# Reading a nanobody interface on a calcineurin-like phosphoesterase

An arginine sits on a loop of our target, close to a helical glutamate and a cluster of hydrophobic side chains. The target is a calcineurin-like phosphoesterase domain-containing protein from Acetobacteraceae, and the binder is a nanobody. All structures and binding changes here come from computation, not laboratory measurement.

Target: MSENSSFARLIAGRPVRVVGDVHGDIAAFRHATATDRFIVQLGDLVDYGPDSVGALRLMASVIEERRGVFVLGNHDRKLGRALLGRKLRRDPVVEATLAQITRPENADVLDMVVPMLSAAPTWLRLGRRVFVHGAFHTRMLVEDAPGGLDGVTPVLSRAMFGEVVGRTQADGYPERRLNWVDHIPAGYTVYCGHDRRSTDGRPWVKHGRNGGTAVFVDTGAGKGGHLAWIDLPAEDPDTPDYPAPEPYFDHGSPRDSHGAAPQGF

Starting nanobody: QVQLVESGGGLVQAGGSLRLSCAASRSIGFGYFMGWYRQAPGKQRELVADIGYRGNTNYADSVKGRFTIARDNAKNTAYLQMNSLKPEDTAVYYCNAYAVSNPRNELWGQGTQVTVSS

Computed backbone of the complex, before any changes:
């Protein structure tokens, strides 16, 4: 296919907005998507917050308007698998979302949500920027991202759930490792959600041993924290995003979404 | 592997109409845009129209108001209704499908000739 493909024309020279987990925080998500930047949303559109259906509907509009894309998150995957009739462990959070999406007034969303989640990539690479919900794996630099609704591979598990060990933390949640950050090559930056590092809208930055960088954009939207995003310039292959002193970001409160000054890390 | 099967085209007098069809050999879901590009002799290939899964359309300025694109997701088929045709619409028309999230999986039909006589 030509290097002047329809996709290449769509994204050429565009600055980017990277949006963390949404979890149904529709008010913050509306503010985050009110931009001319190309939107890359990092997954987990649904569950917990007040309007998972609205978040799905808004993301679909962003895609249809050719303004952005999202990578599949683990909550999005669970919803898609439930709608496909896959056997899942009982999960009241997903059951609440299912109850909302199956109401008659949401038929438009229900009809498109499985196609939408099936088409979502499990990671996305735009030059030296890697976008993934959970965590990075070096094979993401050389393999095409599969769809995420079926199958389990080590790379897919990394993309959906991060680097999970078999231990359970004192709070009952699985322990996650960050060893993967050290495998990011110099000049590359990984933008991820899932692994919540704060609730104040400030993404967390970790530099790896090999000169790469990870930026953790989930700050607890829909779960008592904030929706975070980071505004990036159009990619320049000669200028890596990190190690920059600090990324710029806003968080999703209605007052703060109007371009509040970047907060430090 | 998905293939795009084109039909329609041909010779028509100026002011006439043609309808192009493009069927995908299997499902092209949400996130894919279907549409047409065209290429006249000695000119670069240019977008004519495309349409998203939910019906969001995009038209080249030169065809707005004369051409209408539609998509039937149950049949995996897009249609281009071309009305008020002009000699400058003469070109090979290529069906196209692309996904925002998968730029290396852009699909092209073989092309169909549209010739508009004066």
């Amino acid at each position: 296919m030509s290097e002047n493909s329809s996709f290449a024309r769509l994204i050429a020279g565009r600055p980017v907005r990277v949006v963390g987990d949404v979890h149904g925080d529709i008010a913050a998500f509306r503010h985050a998507t009110a931009t001319d930047r190309f939107i890359v949303q990092l997954g987990d559109l649904v569950d917990y917050g007040p309007d998972s259906v609205g978040a799905l509907r808004l993301m679909a509009s962003v895609i249809e308007e050719r303004r952005g894309v999202f990578v599949l998150g683990n909550h999005d995957r669970k919803l898609g698998r439930a709608l496909l009739g896959r056997k899942l462990r009982r999960d009241p959070v997903v059951e609440a979302t299912l109850a909302q999406i199956t109401r008659p007034e949401n038929a438009d969303v229900l009809d498109m949500v499985v196609p939408m989640l099936s088409a979502a990539p499990t990671w996305l690479r735009l030059g030296r920027r890697v976008f993934v919900h959970g965590a990075f794996h070096t094979r993401m630099l050389v393999e095409d991202a599969p769809g995420g609704l079926d199958g389990v591979t080590p790379v897919l598990s990394r993309a959906m759930f991060g680097e999970v060990v078999g231990r359970t933390q004192a709070d009952g949640y699985p322990e996650r490792r960050l060893n993967w950050v050290d495998h990011i090559p110099a000049g590359y930056t990984v933008y991820c959600g899932h692994d919540r590092r704060s609730t104040d809208g400030r993404p967390w930055v970790k530099h790896g041993r090999n000169g790469g960088t990870a930026v953790f954009v989930d700050t607890g939207a829909g779960k008592g924290g904030h929706l975070a995003w980071i505004d990036l310039p159009a990619e320049d292959p000669d200028t890596p995003d990190y190690p920059a002193p600090e990324p710029y970001f806003d968080h999703g409160s209605p007052r703060d979404s109007h371009g509040a000054a970047p907060q430090g890390f | 592997q998905v293939q795009l099967v084109e039909s329609g085209g041909g010779l028509v007098q100026a002011g006439g109409s043609l309808r192009l069809s493009c069927a995908a050999s299997r499902s092209i879901g949400f996130g894919y845009f279907m549409g047409w590009y065209r290429q006249a002799p000695g000119k670069q290939r240019e977008l004519v129209a495309d349409i998203g899964y939910r019906g969001n359309t995009n038209y080249a300025d030169s065809v707005k108001g004369r051409f209408t694109i539609a998509r039937d997701n149950a049949k995996n088929t897009a249609y281009l209704q071309m009305n008020s045709l002009k000699p400058e619409d003469t070109a090979v028309y290529y069906c196209n499908a692309y996904a925002v999230s998968n730029p290396r999986n852009e699909l092209w039909g073989q092309g169909t000739q549209v010739t508009v006589s004066s």

Numbering is sequential along each chain, not by an antibody scheme. Each candidate changes the baseline, the best design so far, and is compared with it.

## 1. F33P and V100I

By the model's reckoning, the F33P and V100I variant binds about as well as the baseline. In CDR1, proline gives up phenylalanine's packing on target E64 and only grazes R66. In CDR3, isoleucine trades target L10 for I63 and R66. Loss and gain may cancel, and neither change is kept.

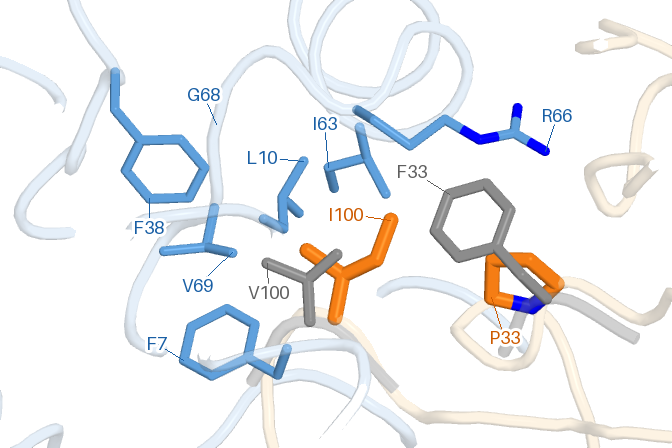
V100I in the F33P and V100I candidate, near target F7, L10, I63, R66 and V69, with the old side chain gray, the new orange and the target's residues blue. In every panel, a dashed line is a polar contact in that particular model; only those that persist from model to model count as bonds in the text.

## 2. F30E

Predicted engagement of the target wanes with F30E. The CDR1 phenylalanine lies against target A60, I63, E64, P115 and M116, whereas glutamate reaches only P115. A carboxylate is probably a poor cover for this largely nonpolar helical surface. F30 stays.

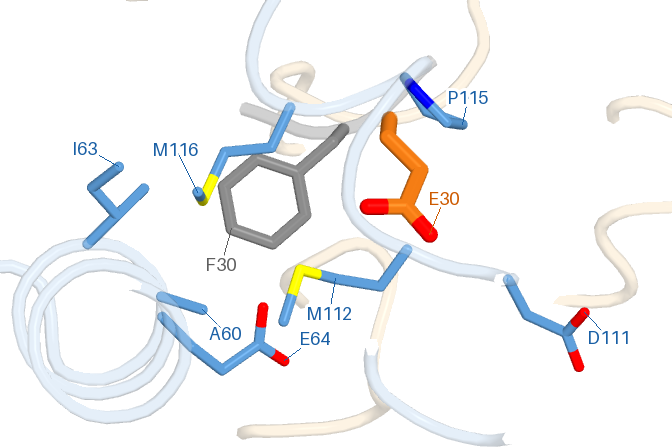
F30E beside target A60, I63, E64, P115 and M116.

## 3. N56S and V100I

For N56S with V100I, predicted binding is higher. Serine in CDR2 keeps asparagine's hydrogen bonding to target R66 and adds bonds to E64, which the backbone of binder G55 now also engages. Isoleucine retains valine's contacts with target F7, L10 and V69 and extends to F38 and R66. Both a closer polar fit and fuller packing are plausible, but we cannot divide the credit. Both changes enter the baseline.

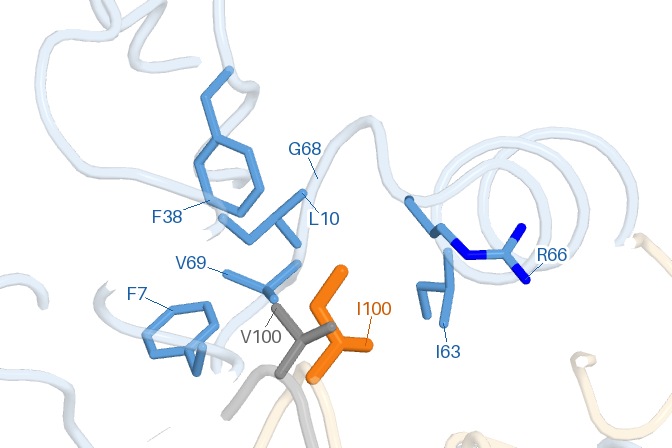
V100I among target F7, L10, F38, R66 and V69.

## 4. N105L

The model makes the N105L variant a stronger binder than the baseline. Neither side chain at this CDR3 position holds a steady contact with the target, so the contacts do not explain the gain. L105 is carried forward.

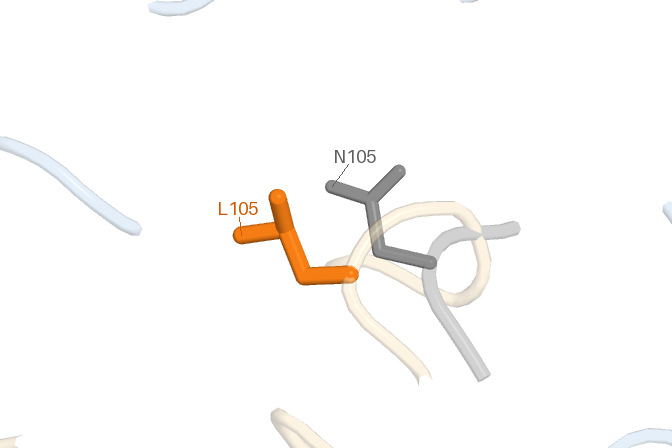
N105L, with no target residue close enough to draw.

## 5. I100E

With I100E, modelled engagement falls sharply. Isoleucine's packing against target F7, L10, R66 and V69 disappears, and the new carboxylate sits near target E64. Lost hydrophobic contact and repulsion between like charges probably compound each other. I100 stays.

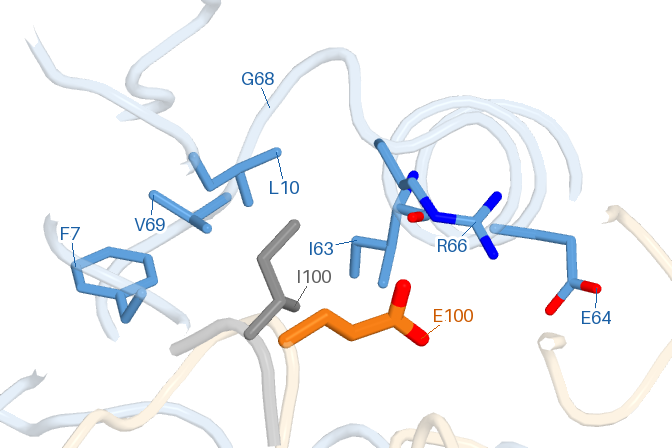
I100E near target F7, L10, E64, R66 and V69.

## 6. F33Y

For F33Y, computed binding is lower. Tyrosine still lies against target R66 and hydrogen-bonds to the backbone of I63, but packing on E64 goes, as does binder E106's bond to the backbone of target S6. Accommodating the hydroxyl may shift the fit unfavorably. The baseline keeps F33.

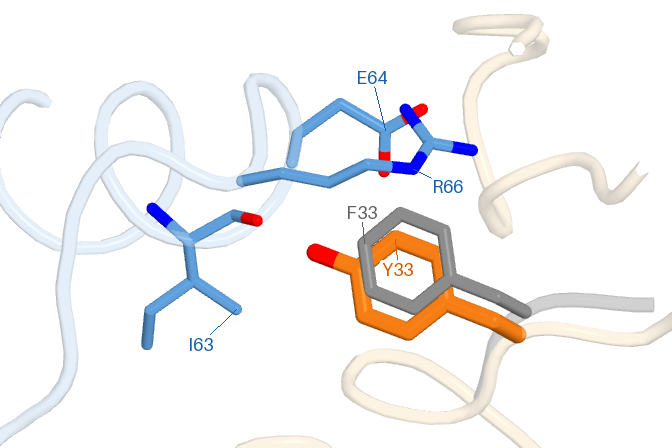
F33Y beside target I63, E64 and R66.

## 7. R54F and Y98W

The R54F and Y98W variant is predicted to match the baseline. In CDR2, phenylalanine preserves arginine's backbone bond to target E64 and its packing on E64 and M112, suggesting that the positive charge is dispensable. In CDR3, tryptophan keeps tyrosine's contact with target S6 and adds F7, without net benefit for the pair. Neither is adopted.

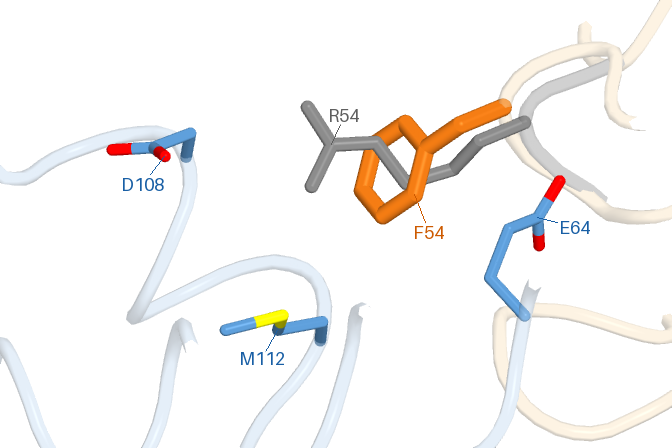
R54F near target E64, D108 and M112.

## 8. D50E

Engagement by the D50E variant is expected to weaken. The CDR2 aspartate forms a salt bridge with target R66; glutamate keeps it, packs against that arginine and also pairs with R9. These contacts look richer and do not explain the loss, though the longer side chain may fit less comfortably. D50 stays.

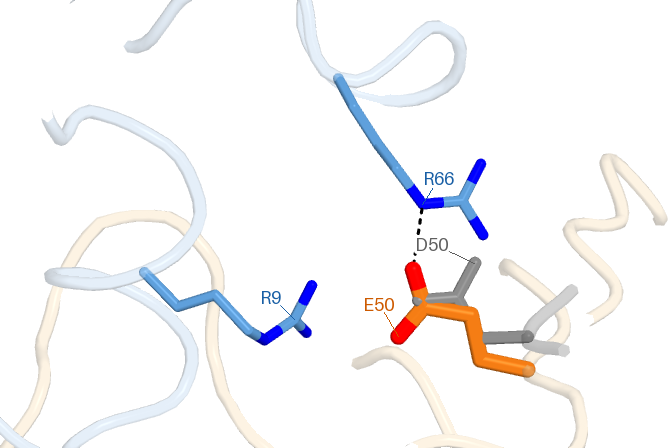
D50E with target R9 and R66.

## 9. S56F

For S56F, predicted binding drops. Phenylalanine rests on target E64 and E65 and keeps the backbone bond to R66, but serine's other hydrogen bonds vanish, along with binder G55's bond to E64. This turn seems better served by a small polar residue than by a bulky ring. S56 remains.

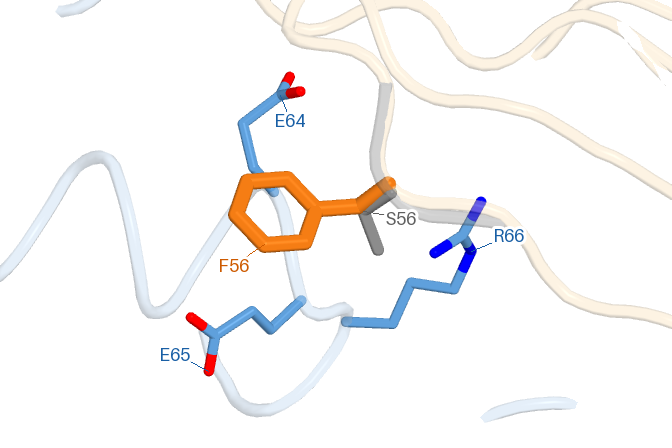
S56F against target E64, E65 and R66.

## 10. N96Y and I100K

By the model's estimate, the N96Y and I100K variant is a far weaker binder. Tyrosine in CDR3 loses asparagine's hydrogen bond to target S6, and binder Y37 and E106 also lose bonds to that serine. Lysine touches target L10 and I63, bonding to the latter's backbone, but abandons F7, R66 and V69. Either disruption could account for the fall, and both changes are dropped.

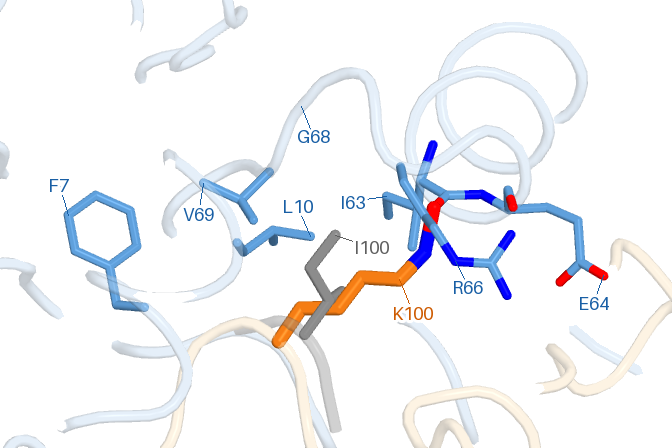
I100K near target F7, L10, I63, R66 and V69.

## 11. N96I and R104D

Modelled engagement declines with N96I and R104D. Isoleucine only brushes target S6 and cannot supply asparagine's side-chain hydrogen bond. In CDR3, R104 lightly touches target D144 and A145; aspartate comes closer and bonds to the A145 backbone, but sets its negative charge beside D144. The lost bond, the repulsion or both may be responsible. The baseline stands.

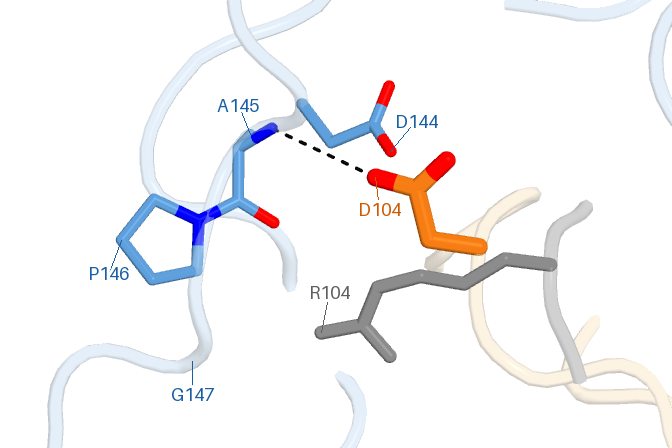
R104D beside target D144, A145 and P146.

## 12. S101G

For S101G, computed binding rises. The CDR3 serine packs against target V69 and P121, while glycine makes only glancing contacts. The gains appear elsewhere: binder N102 bonds to the backbone of target A119 and rests on P121, and binder F33 reaches target I63. Glycine's small size and flexibility may let the loop settle more closely. G101 joins the baseline.

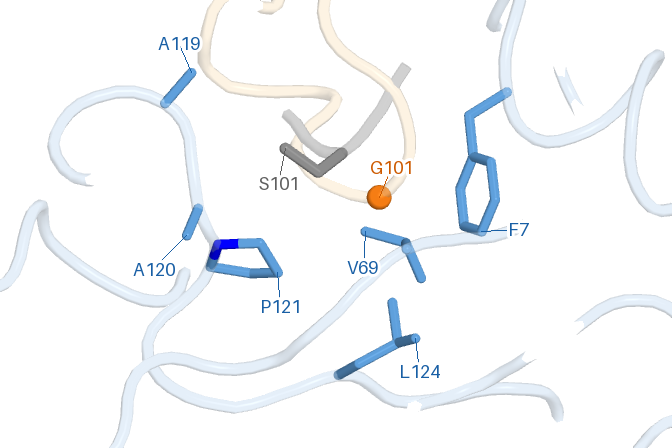
S101G near target F7, V69, A119, P121 and L124.

## 13. D50Y and N102V

The model rates the D50Y and N102V variant far below the baseline. It cannot place this nanobody reliably, so there are no new contacts to read. Tyrosine cannot reproduce D50's salt bridge to target R66, and valine lacks the amide that probably links N102 to the target's A119 backbone. We cannot tell which matters more, and neither change is kept.

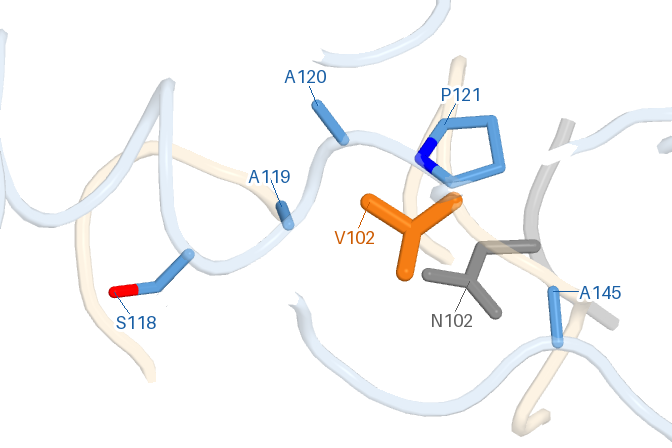
N102V laid onto the earlier design's pose, near target A119, A120 and P121.

## 14. E106D

Predicted engagement persists about unchanged with E106D. The CDR3 glutamate packs on target S5 and S6 and hydrogen-bonds to S6, while the shorter aspartate scarcely reaches either. Those bonds may contribute little, or a new contact between binder P103 and target D144 may compensate. E106 stays.

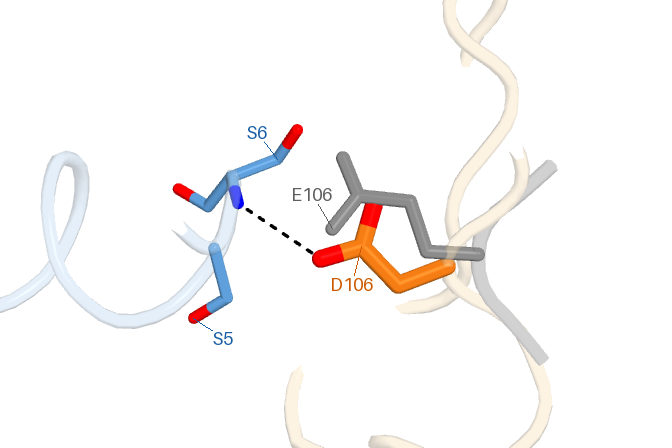
E106D beside target S5 and S6.

## 15. L105Y

For L105Y, modelled binding is steady. Leucine just grazes target A119, whereas tyrosine packs on it and bonds to the backbone of S118. The added contact brings no clear advantage, so L105 remains.

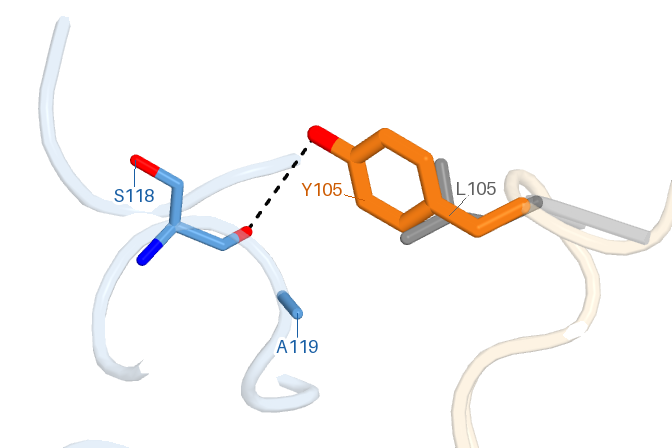
L105Y near target S118 and A119.

## What the target wants

The best design is candidate 12, carrying N56S, V100I, S101G and N105L. It is predicted to bind far better than the starting nanobody, with a confidently modelled interface.

Final nanobody: QVQLVESGGGLVQAGGSLRLSCAASRSIGFGYFMGWYRQAPGKQRELVADIGYRGSTNYADSVKGRFTIARDNAKNTAYLQMNSLKPEDTAVYYCNAYAIGNPRLELWGQGTQVTVSS

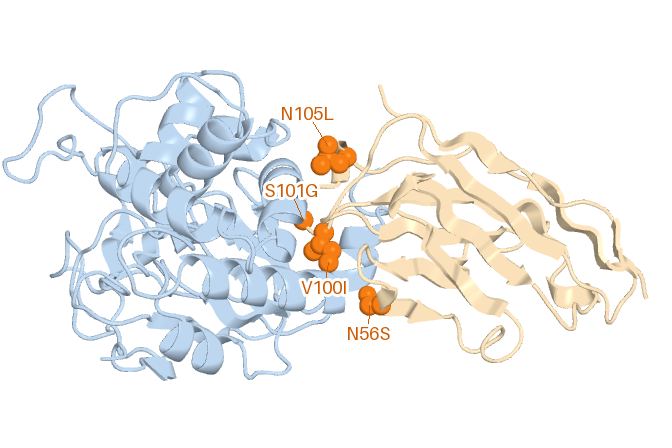
The whole final complex, target pale blue and binder pale orange, with side chains that differ from the start as orange spheres.

The predictions favor hydrophobic side chains at two binder positions: F30 on the target's helical surface around I63 and M116, and I100 against target F7, L10, F38 and V69. Around target E64 and R66, they favor a short acid at binder position 50, a small hydrogen-bonding residue at 56, and phenylalanine over tyrosine at 33.

In CDR3, glycine is preferred to serine at 101, and leucine to asparagine at 105, where tyrosine does about as well. Binder N96 at target S6 and N102 at target A119 look worth preserving, although neither is changed alone. Binder positions 54, 98 and 106 tolerate the replacements tried.

The computed results argue against charge at binder positions 30 and 100, bulk at 56, a longer acid at 50 and, less certainly, an acid at 104 facing target D144. Extra contacts alone do not guarantee better predicted binding.